# Reshaping a nanobody against a Micromonospora DUF4232 protein

The target is a DUF4232 domain-containing protein from Micromonospora, possibly just one domain of it: MRIILQNRGDQACWLQGYPGVDGLDRAGRTLAHAKRTPHGYLGGIRGDEPARVLLAPGELASALVEALAFRAGDGGACEPYASLLVTAPDETRSVRLRWSTDGCSALEVHPVVAGTTGRSG

The starting nanobody, numbered sequentially along its chain: EVQLVESGGGLVQPGGSLRLSCAASGRTSSIYLMAWFRQAPGQEREFVAGIFSLGGATLYADSVRGRFTNSRDNSKNTLYLQMNSLRAEDTAVYYCAASRRTGPFIEGSEDFFNYWGQGTLVTVSS

Predicted starting complex, target first:
Amino acid sequence: MRIILQNRGDQACWLQGYPGVDGLDRAGRTLAHAKRTPHGYLGGIRGDEPARVLLAPGELASALVEALAFRAGDGGACEPYASLLVTAPDETRSVRLRWSTDGCSALEVHPVVAGTTGRSG
Amino acid sequence: EVQLVESGGGLVQPGGSLRLSCAASGRTSSIYLMAWFRQAPGQEREFVAGIFSLGGATLYADSVRGRFTNSRDNSKNTLYLQMNSLRAEDTAVYYCAASRRTGPFIEGSEDFFNYWGQGTLVTVSS
């Protein structure tokens, strides 16, 4: 799953690092904080250090979110997160959005990259 | 208040092309993202393509990248979806959606969108 970010300002800006991502239950209670990892099964960055991303006004950046559809460790069933709470890097406002996959454990988020694929290099 | 009306659906052969239109009316100046979703029979609705009002940047689902092109005519407040190289799995009702929300967009999230059209049927069949 991809998180899409846009520079909505009138000047170029830099982004670096990870979006904040929490997995929530149906009542909106936090079940997990996403582990910040440079890469995972679906992609991310090469290496360990998030690079700065330059965005002109209107340009897009993206980040990947991953989770397992089974309980880590024993492979048992677990209840999927009902929604995600997402916060852009260096911001305090969050957006709550419905989680549309079977993800229920080992929640991870990867660094922001330029463009819409959530992958660099 | 925003109203969205889709048109251009129909029957087309595999490998064919079709262009969908979404006419937007009402208070459209507050719209930040317009998108196409589709729903095949028995399936959940899925994201297809989006276009941001600021800068016109576009976003595509992996299943349609390279085949579909999203564009907008600001003088007519109309969003277009050009669909090429159509396949049987593209058969669905296609919905136009619009959002006033700002902040991060999670691809595929329907609750990011405030306004929805009624849909237009696309059938890809021999």
């Amino acid at each position: 799953m991809r998180i899409i970010l846009q520079n909505r300002g009138d000047q170029a800006c830099w982004l670096q690092g990870y979006p904040g991502v929490d997995g929530l239950d149906r009542a909106g209670r936090t079940l997990a904080h996403a582990k910040r990892t440079p890469h995972g099964y679906l992609g991310g960055i090469r290496g360990d250090e998030p690079a700065r991303v330059l965005l002109a006004p209107g340009e897009l950046a993206s980040a990947l979110v991953e989770a397992l559809a089974f309980r880590a460790g024993d492979g048992g069933a677990c209840e999927p997160y009902a929604s995600l709470l997402v916060t852009a890097p260096d911001e305090t406002r969050s957006v709550r959005l419905r989680w549309s996959t079977d993800g229920c454990s080992a929640l991870e988020v990867h660094p922001v990259v330029a463009g819409t694929t959530g992958r660099s290099g | 208040e925003v109203q969205l009306v889709e048109s251009g659906g129909g029957l087309v052969q595999p490998g064919g092309s079709l262009r969908l239109s979404c006419a937007a009316s009402g208070r459209t100046s507050s719209i930040y993202l317009m998108a196409w979703f589709r729903q095949a029979p028995g399936q959940e609705r899925e994201f297809v393509a989006g276009i941001f009002s600021l800068g016109g940047a576009t976003l595509y689902a992996d299943s349609v990248r390279g085949r579909f092109t999203n564009s907008r005519d600001n003088s007519k407040n109309t969003l277009y979806l050009q669909m090429n190289s159509l396949r049987a799995e593209d058969t669905a009702v296609y919905y136009c959606a619009a959002s006033r929300r700002t902040g991060p967009f999670i691809e595929g999230s329907e609750d990011f969108f405030n306004y929805w059209g009624q849909g237009t049927l696309v059938t890809v069949s021999s």

Nothing here is measured in a lab: every structure is computed, and every effect is called from a model's prediction.

1. The first variant is Tyr32Gln, in the nanobody's CDR1, where the tyrosine rests against the target's Arg8 and hydrogen-bonds to it. The change is predicted to improve binding, and this variant becomes the incumbent. Glutamine keeps the hydrogen bond and gives up the packing. A flexible polar side chain may suit this loop arginine better than a bulky ring does.

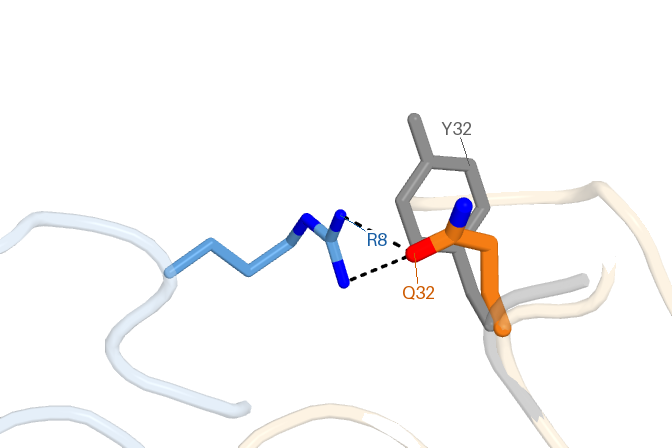
Tyr32Gln beside the target's Arg8, with the old side chain in gray, the new one in orange and target residues in blue. Here and below, any dashes link polar atoms that lie close in one sampled model; some don't hold up in repeat predictions, and the text doesn't count them.

2. Phe105Arg alters CDR3. The phenylalanine lies against the target's Ile4, and the two residues are also hydrogen-bonded backbone to backbone. The result is a large predicted loss, so Phe105 stays. The model can no longer place the nanobody reliably. Arginine could in principle make the same backbone bond, which suggests that the ring itself matters, perhaps as a broad nonpolar cover for Ile4.

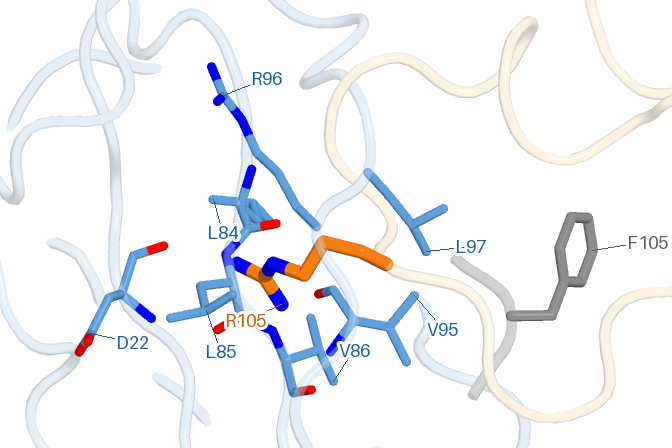
Phe105Arg, overlaid on the incumbent's pose, with target residues including Leu84, Val86, Val95 and Leu97.

3. Gly103Gln + Phe112Asp changes two CDR3 residues. The glycine only grazes the target's Val95, while the phenylalanine leans on its Leu97. Predicted binding is much weaker, and neither change is kept. Gln103 reaches the target's Leu5, Gln6 and Arg8, hydrogen-bonding to the Gln6 backbone, but Asp112 hardly meets Leu97 or Arg98. Elsewhere in the loop, Arg101 and Pro104 pick up Leu97, Ile106 loses Val86, and Asp111 loses its hydrogen bond to the Arg98 backbone. Either change could be unsettling the loop.

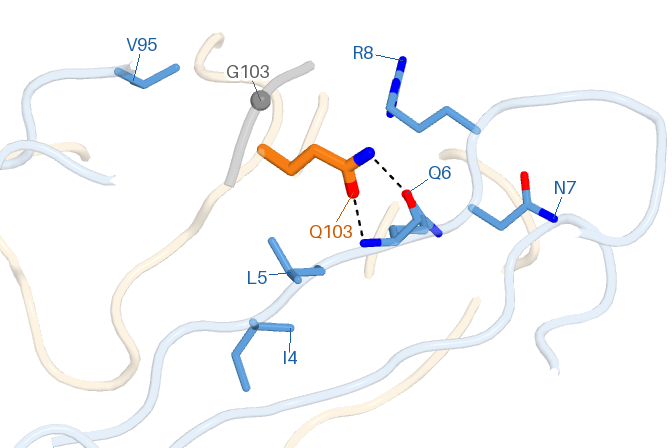
Gly103Gln with the target's Ile4 through Arg8, and Val95.

4. Pro104Gly + Phe105Ala trims two neighbors in CDR3. The proline sits among the target's Leu5, Val86 and Val95, and the phenylalanine covers Ile4. The pair is predicted to impair binding severely and is dropped. No dependable binding position emerges. Together the changes remove much nonpolar surface and swap the most constrained residue for the most flexible, though their separate costs are unknown.

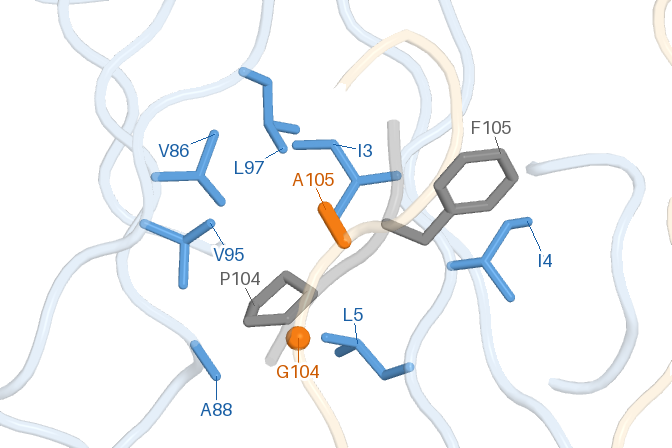
Pro104Gly + Phe105Ala near the target's Ile4, Leu5, Val86 and Val95.

5. Ser109Trp puts the largest side chain where a small CDR3 serine touches the target's Leu97. This brings a large predicted loss, and the incumbent stands. Tryptophan still touches Leu97, but the loop's other contacts shift. Ile106 gains the target's Ile3 and loses Leu84, Pro104 loses Val86, and Asp111 stops packing against Arg98. The likely reading is that making room for the ring displaces its neighbors.

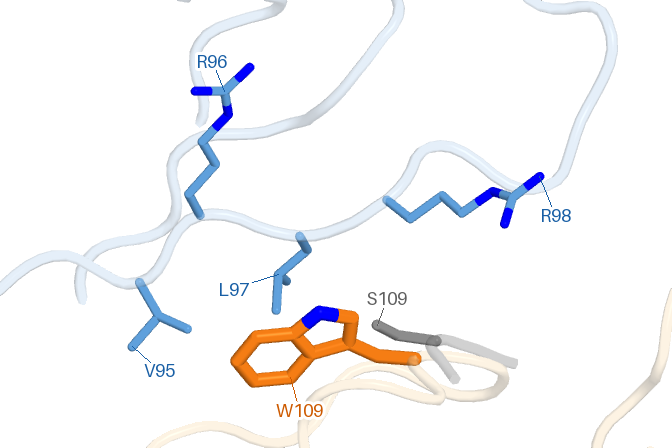
Ser109Trp alongside the target's Val95, Arg96, Leu97 and Arg98.

6. Phe52Asn + Pro104Trp spans two loops. In CDR2, Phe52 lies across the target's Ile4, Gln6 and Leu60, while Pro104 in CDR3 nestles against Leu5, Val86 and Val95. Predicted binding falls sharply, so both original residues remain. The model finds no convincing arrangement for the complex. Asparagine may leave a largely nonpolar patch uncovered, tryptophan may overfill the proline's site, or both.

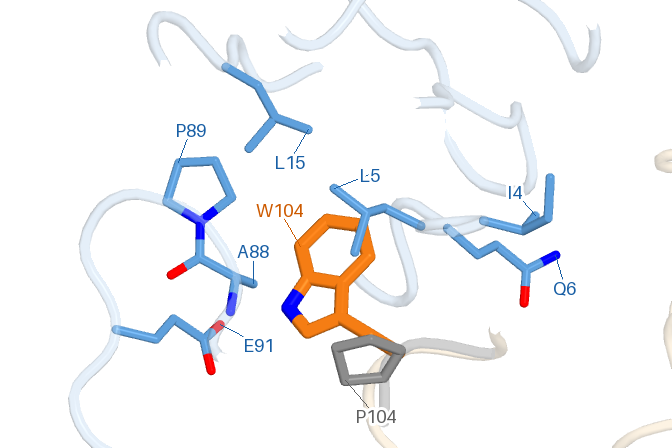
Pro104Trp, superimposed on the incumbent's pose, with target residues including Leu5, Ala88 and Pro89.

7. Gln32Asn + Ile106Val shortens two side chains by one carbon each. Gln32 hydrogen-bonds to the target's Arg8, and Ile106 in CDR3 contacts Met1, Leu84, Val86 and Leu97. Predicted binding is essentially unchanged, and the incumbent keeps its place. Asparagine retains the bond to Arg8 and also packs against it. Valine reaches only Met1 and Leu97, and the nanobody's Leu54 stops packing against Gln6. Both positions seem to tolerate a close relative, unless a gain at one hides a loss at the other.

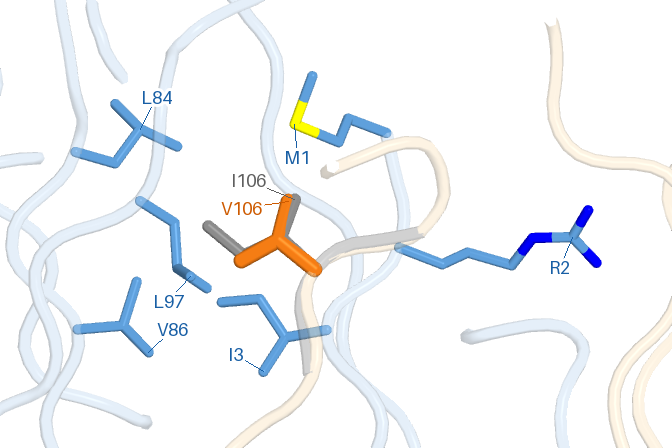
Ile106Val among the target's Met1, Leu84, Val86 and Leu97.

8. Thr102Ser + Pro104Asn returns to the same stretch of CDR3. The threonine rests on the target's Arg8, and the proline on Leu5, Val86 and Val95. A large predicted loss rules the pair out. Serine only brushes Arg8, and asparagine keeps just Leu5. Farther along the loop, Asp111 loses its bond to the Arg98 backbone and Phe112 leaves Leu97. A polar amide is plausibly a poor match for this nonpolar site, although the serine may contribute.

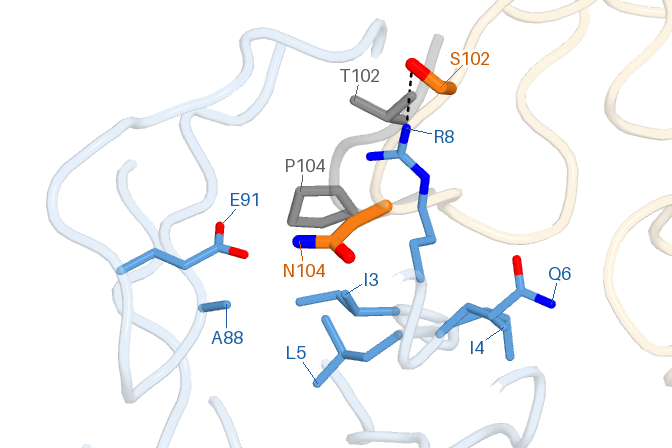
Thr102Ser + Pro104Asn with target residues including Leu5, Gln6 and Arg8.

9. Glu107Arg + Phe112Leu reverses a charge and shrinks a hydrophobic residue, both in CDR3. Glu107 lies along the target's Arg2, forming a salt bridge and a backbone-to-backbone hydrogen bond, and Phe112 touches Leu97. The variant is predicted to bind far more weakly and is set aside. Its placement on the target becomes uncertain. Repulsion between the new arginine and Arg2 is a natural suspect, but the leucine cannot be cleared.

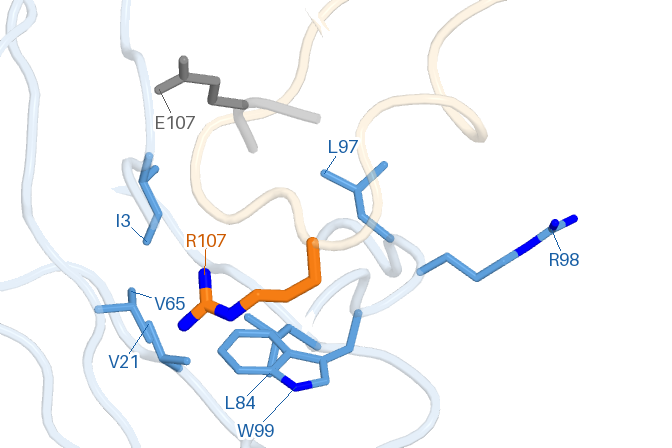
Glu107Arg, laid over the incumbent's pose, with target residues including Ile3, Leu84, Leu97 and Trp99.

10. Leu59Lys replaces a CDR2 leucine that contacts the target's Ile4 and Thr116. On its own, this change is predicted to impair binding greatly, and the leucine stays. The model fails to settle on a bound position. Lysine probably covers Ile4 less well than a branched hydrocarbon does, and it may also bring a positive charge close to the target's Arg2.

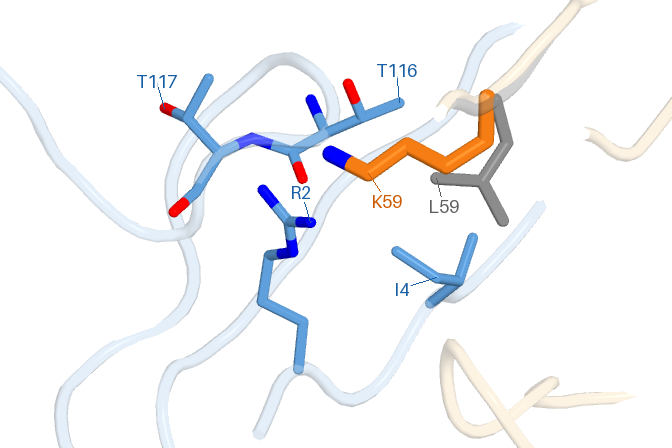
Leu59Lys, overlaid on the incumbent's pose, near the target's Arg2, Ile4 and Thr116.

11. Ile106Leu + Asp111Asn makes two conservative changes in CDR3. Ile106 touches the target's Met1, Leu84, Val86 and Leu97, while Asp111 packs against Leu97 and Arg98 and hydrogen-bonds to the Arg98 backbone. The pair yields a predicted gain, and both changes join Gln32 in the new incumbent. Leucine keeps all of the isoleucine's partners except Val86. Asparagine keeps the aspartate's contacts and adds a hydrogen bond to the Arg96 backbone. An amide can both donate and accept hydrogen bonds, which suits an exposed strand edge, but the gain could come from either change.

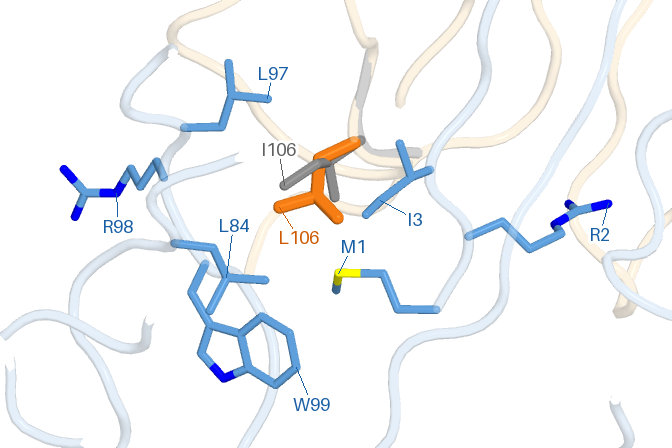
Ile106Leu with target residues including Met1, Ile3, Leu84 and Leu97.

12. Phe105Ile puts a branched aliphatic side chain in place of the ring that covers the target's Ile4. Predicted binding is far weaker, and the change is discarded. As with arginine here, the model offers no trustworthy complex. Being hydrophobic is apparently not enough, and the position may need the flat shape or the size of phenylalanine.

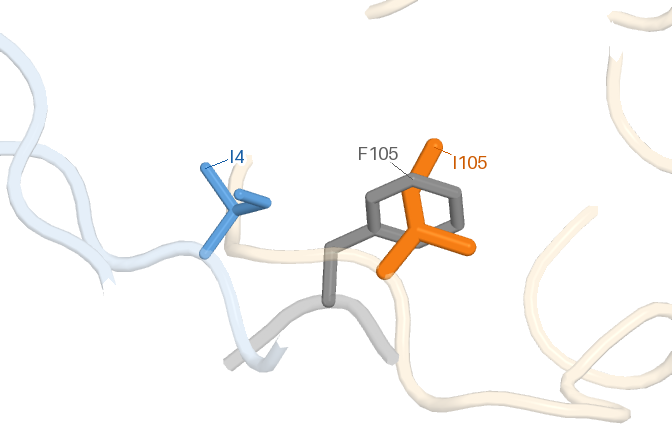
Phe105Ile, superimposed on the incumbent's pose, beside the target's Ile4.

13. Leu59Gly + Ser109Asp removes one side chain and adds a charge to another. Leu59 touches the target's Ile4 and Thr116, and in the current incumbent Ser109 hydrogen-bonds to the Arg98 backbone. The outcome is a large predicted loss, leaving the incumbent as it is. The nanobody has no well-defined position on the target. Both sites have already proved sensitive to single changes, so lost cover for Ile4 or a poorly fitting aspartate could each be responsible.

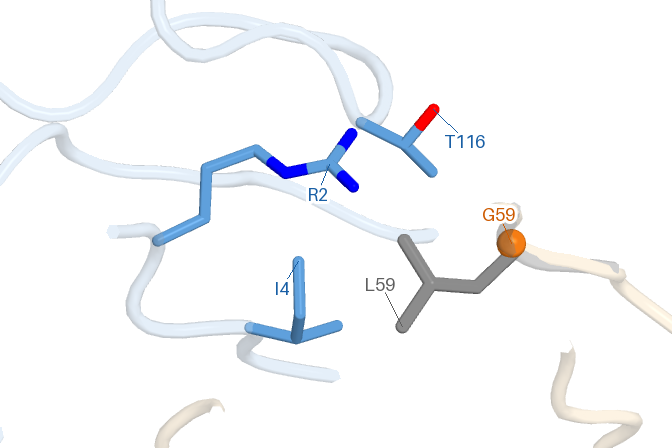
Leu59Gly, laid over the incumbent's pose, near the target's Arg2, Ile4 and Thr116.

14. Glu107Met + Asn111Asp removes one negative charge from CDR3 and restores another. Glu107 holds the target's Arg2 through its salt bridge and backbone bond, and Asn111 bonds to the backbones of Arg96 and Arg98. The prediction shows no real change in binding, so the incumbent is retained. Methionine gives up the salt bridge but still lies along Arg2 and keeps the backbone bond. Aspartate holds on to Arg98 while losing Arg96 and Leu97. Neither the salt bridge nor the Arg96 bond appears indispensable, although the two changes could offset each other.

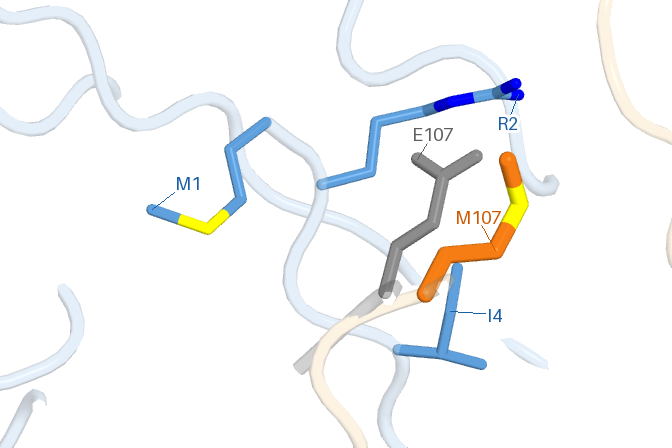
Glu107Met with the target's Met1, Arg2 and Ile4.

15. Pro104Val + Leu106Ile keeps both CDR3 positions nonpolar. The proline contacts the target's Leu5, Val86 and Val95, and the leucine contacts Met1, Leu84 and Leu97. This variant is predicted to impair binding heavily and goes no further. The contacts do not explain why: valine touches the same three residues, and isoleucine even regains Val86. Since earlier incumbents carry Ile106, suspicion falls more on losing the proline, whose ring may hold the loop in shape.

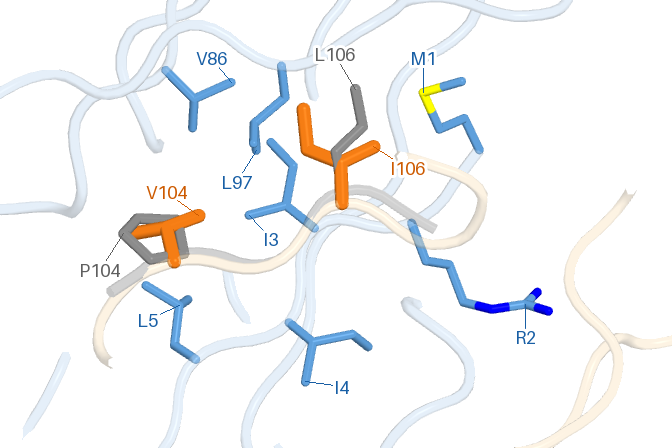
Pro104Val + Leu106Ile with target residues including Met1, Leu5, Val86 and Leu97.

16. Ser109Arg lengthens the CDR3 residue that hydrogen-bonds to the backbone of the target's Arg98. Predicted binding drops steeply, and the serine is kept. Arginine actually touches more of the target, stretching from Leu97 to Ser100, preserving the backbone bond and adding a bond to Ser100. However, Asn111 loses its own bond to the Arg98 backbone, and Leu106 picks up Ile3. As with tryptophan here, a big side chain seems to disturb the surrounding loop, and the extra contacts do not compensate.

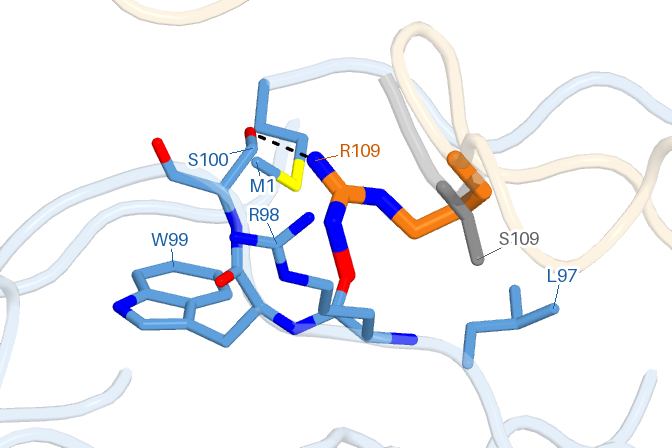
Ser109Arg with the target's Met1 and Leu97 through Ser100.

17. Thr102Glu + Glu107Ala moves a negative charge along CDR3. Thr102 rests on the target's Arg8, and Glu107 pairs with Arg2. With a large predicted loss, the variant is rejected. The model cannot dock it with any certainty. Given that methionine is tolerated at 107, the missing salt bridge alone is an unlikely cause. Alanine may be too short to lie along Arg2, or glutamate may fit badly at 102 despite the nearby positive charge.

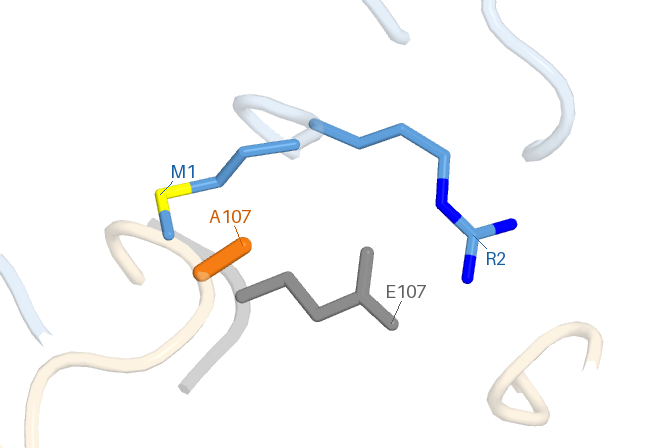
Glu107Ala, overlaid on the incumbent's pose, beside the target's Met1 and Arg2.

18. Phe52Trp + Arg100Thr enlarges the CDR2 ring that lies across the target's Ile4, Gln6 and Leu60, and replaces a CDR3 arginine that has no consistent contact with the target. Predicted binding is stronger, and both changes are carried forward. Tryptophan touches the same three residues, Thr100 likewise makes no lasting contact, and Leu106 lets go of Met1. The larger ring may cover its patch more fully, or shedding a positive charge may help against an arginine-rich surface. The two effects cannot be separated here.

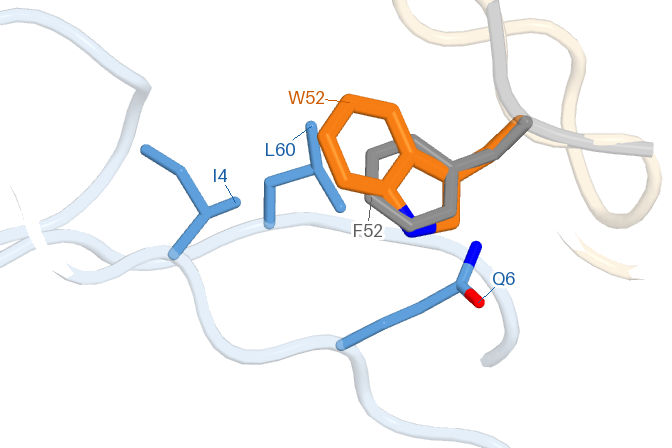
Phe52Trp against the target's Ile4, Gln6 and Leu60.

That last incumbent is the best design overall. It carries Tyr32Gln + Phe52Trp + Arg100Thr + Ile106Leu + Asp111Asn, its interface is modelled with confidence, and its predicted binding is far stronger than that of the starting nanobody.

The final sequence: EVQLVESGGGLVQPGGSLRLSCAASGRTSSIQLMAWFRQAPGQEREFVAGIWSLGGATLYADSVRGRFTNSRDNSKNTLYLQMNSLRAEDTAVYYCAASTRTGPFLEGSENFFNYWGQGTLVTVSS

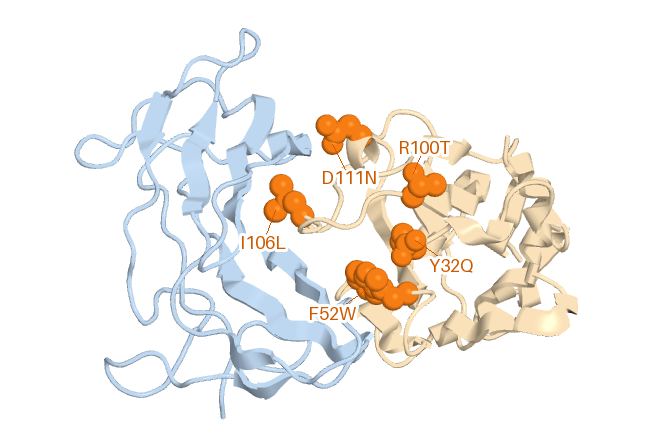
The whole final complex, with the target in pale blue, the nanobody in pale orange and the side chains that differ from the start as orange spheres.

So what does this target want from a binder? The predictions favor a CDR3 that runs along the target's first strand, with the backbones of nanobody residues 105 and 107 bonded to Ile4 and Arg2. They favor nonpolar cover around Ile4: phenylalanine at 105, leucine at 59 and a large aromatic at 52, which also reaches Gln6 and Leu60. On the neighboring hydrophobic patch, they favor proline at 104 against the target's Leu5, Val86 and Val95, and an aliphatic residue such as leucine at 106 against Leu84 and Leu97. Every variant that replaces the proline fares much worse, though each also carries a second change.

Around that core, the predictions favor modest polar side chains. Glutamine at 32 bonds to the target's Arg8, while serine at 109 and asparagine at 111 bond to the backbone at Arg98, the asparagine also reaching Arg96. Position 107 appears to suit a long side chain that can lie along Arg2, whether glutamate or methionine.

The predictions argue against bulk at 109, lysine at 59 and giving up the ring at 105, even for another hydrophobic residue. Less directly, they discourage a positive charge at 107, opposite the target's Arg2. Above all, they favor preserving the fit of CDR3 over adding contacts that disturb it.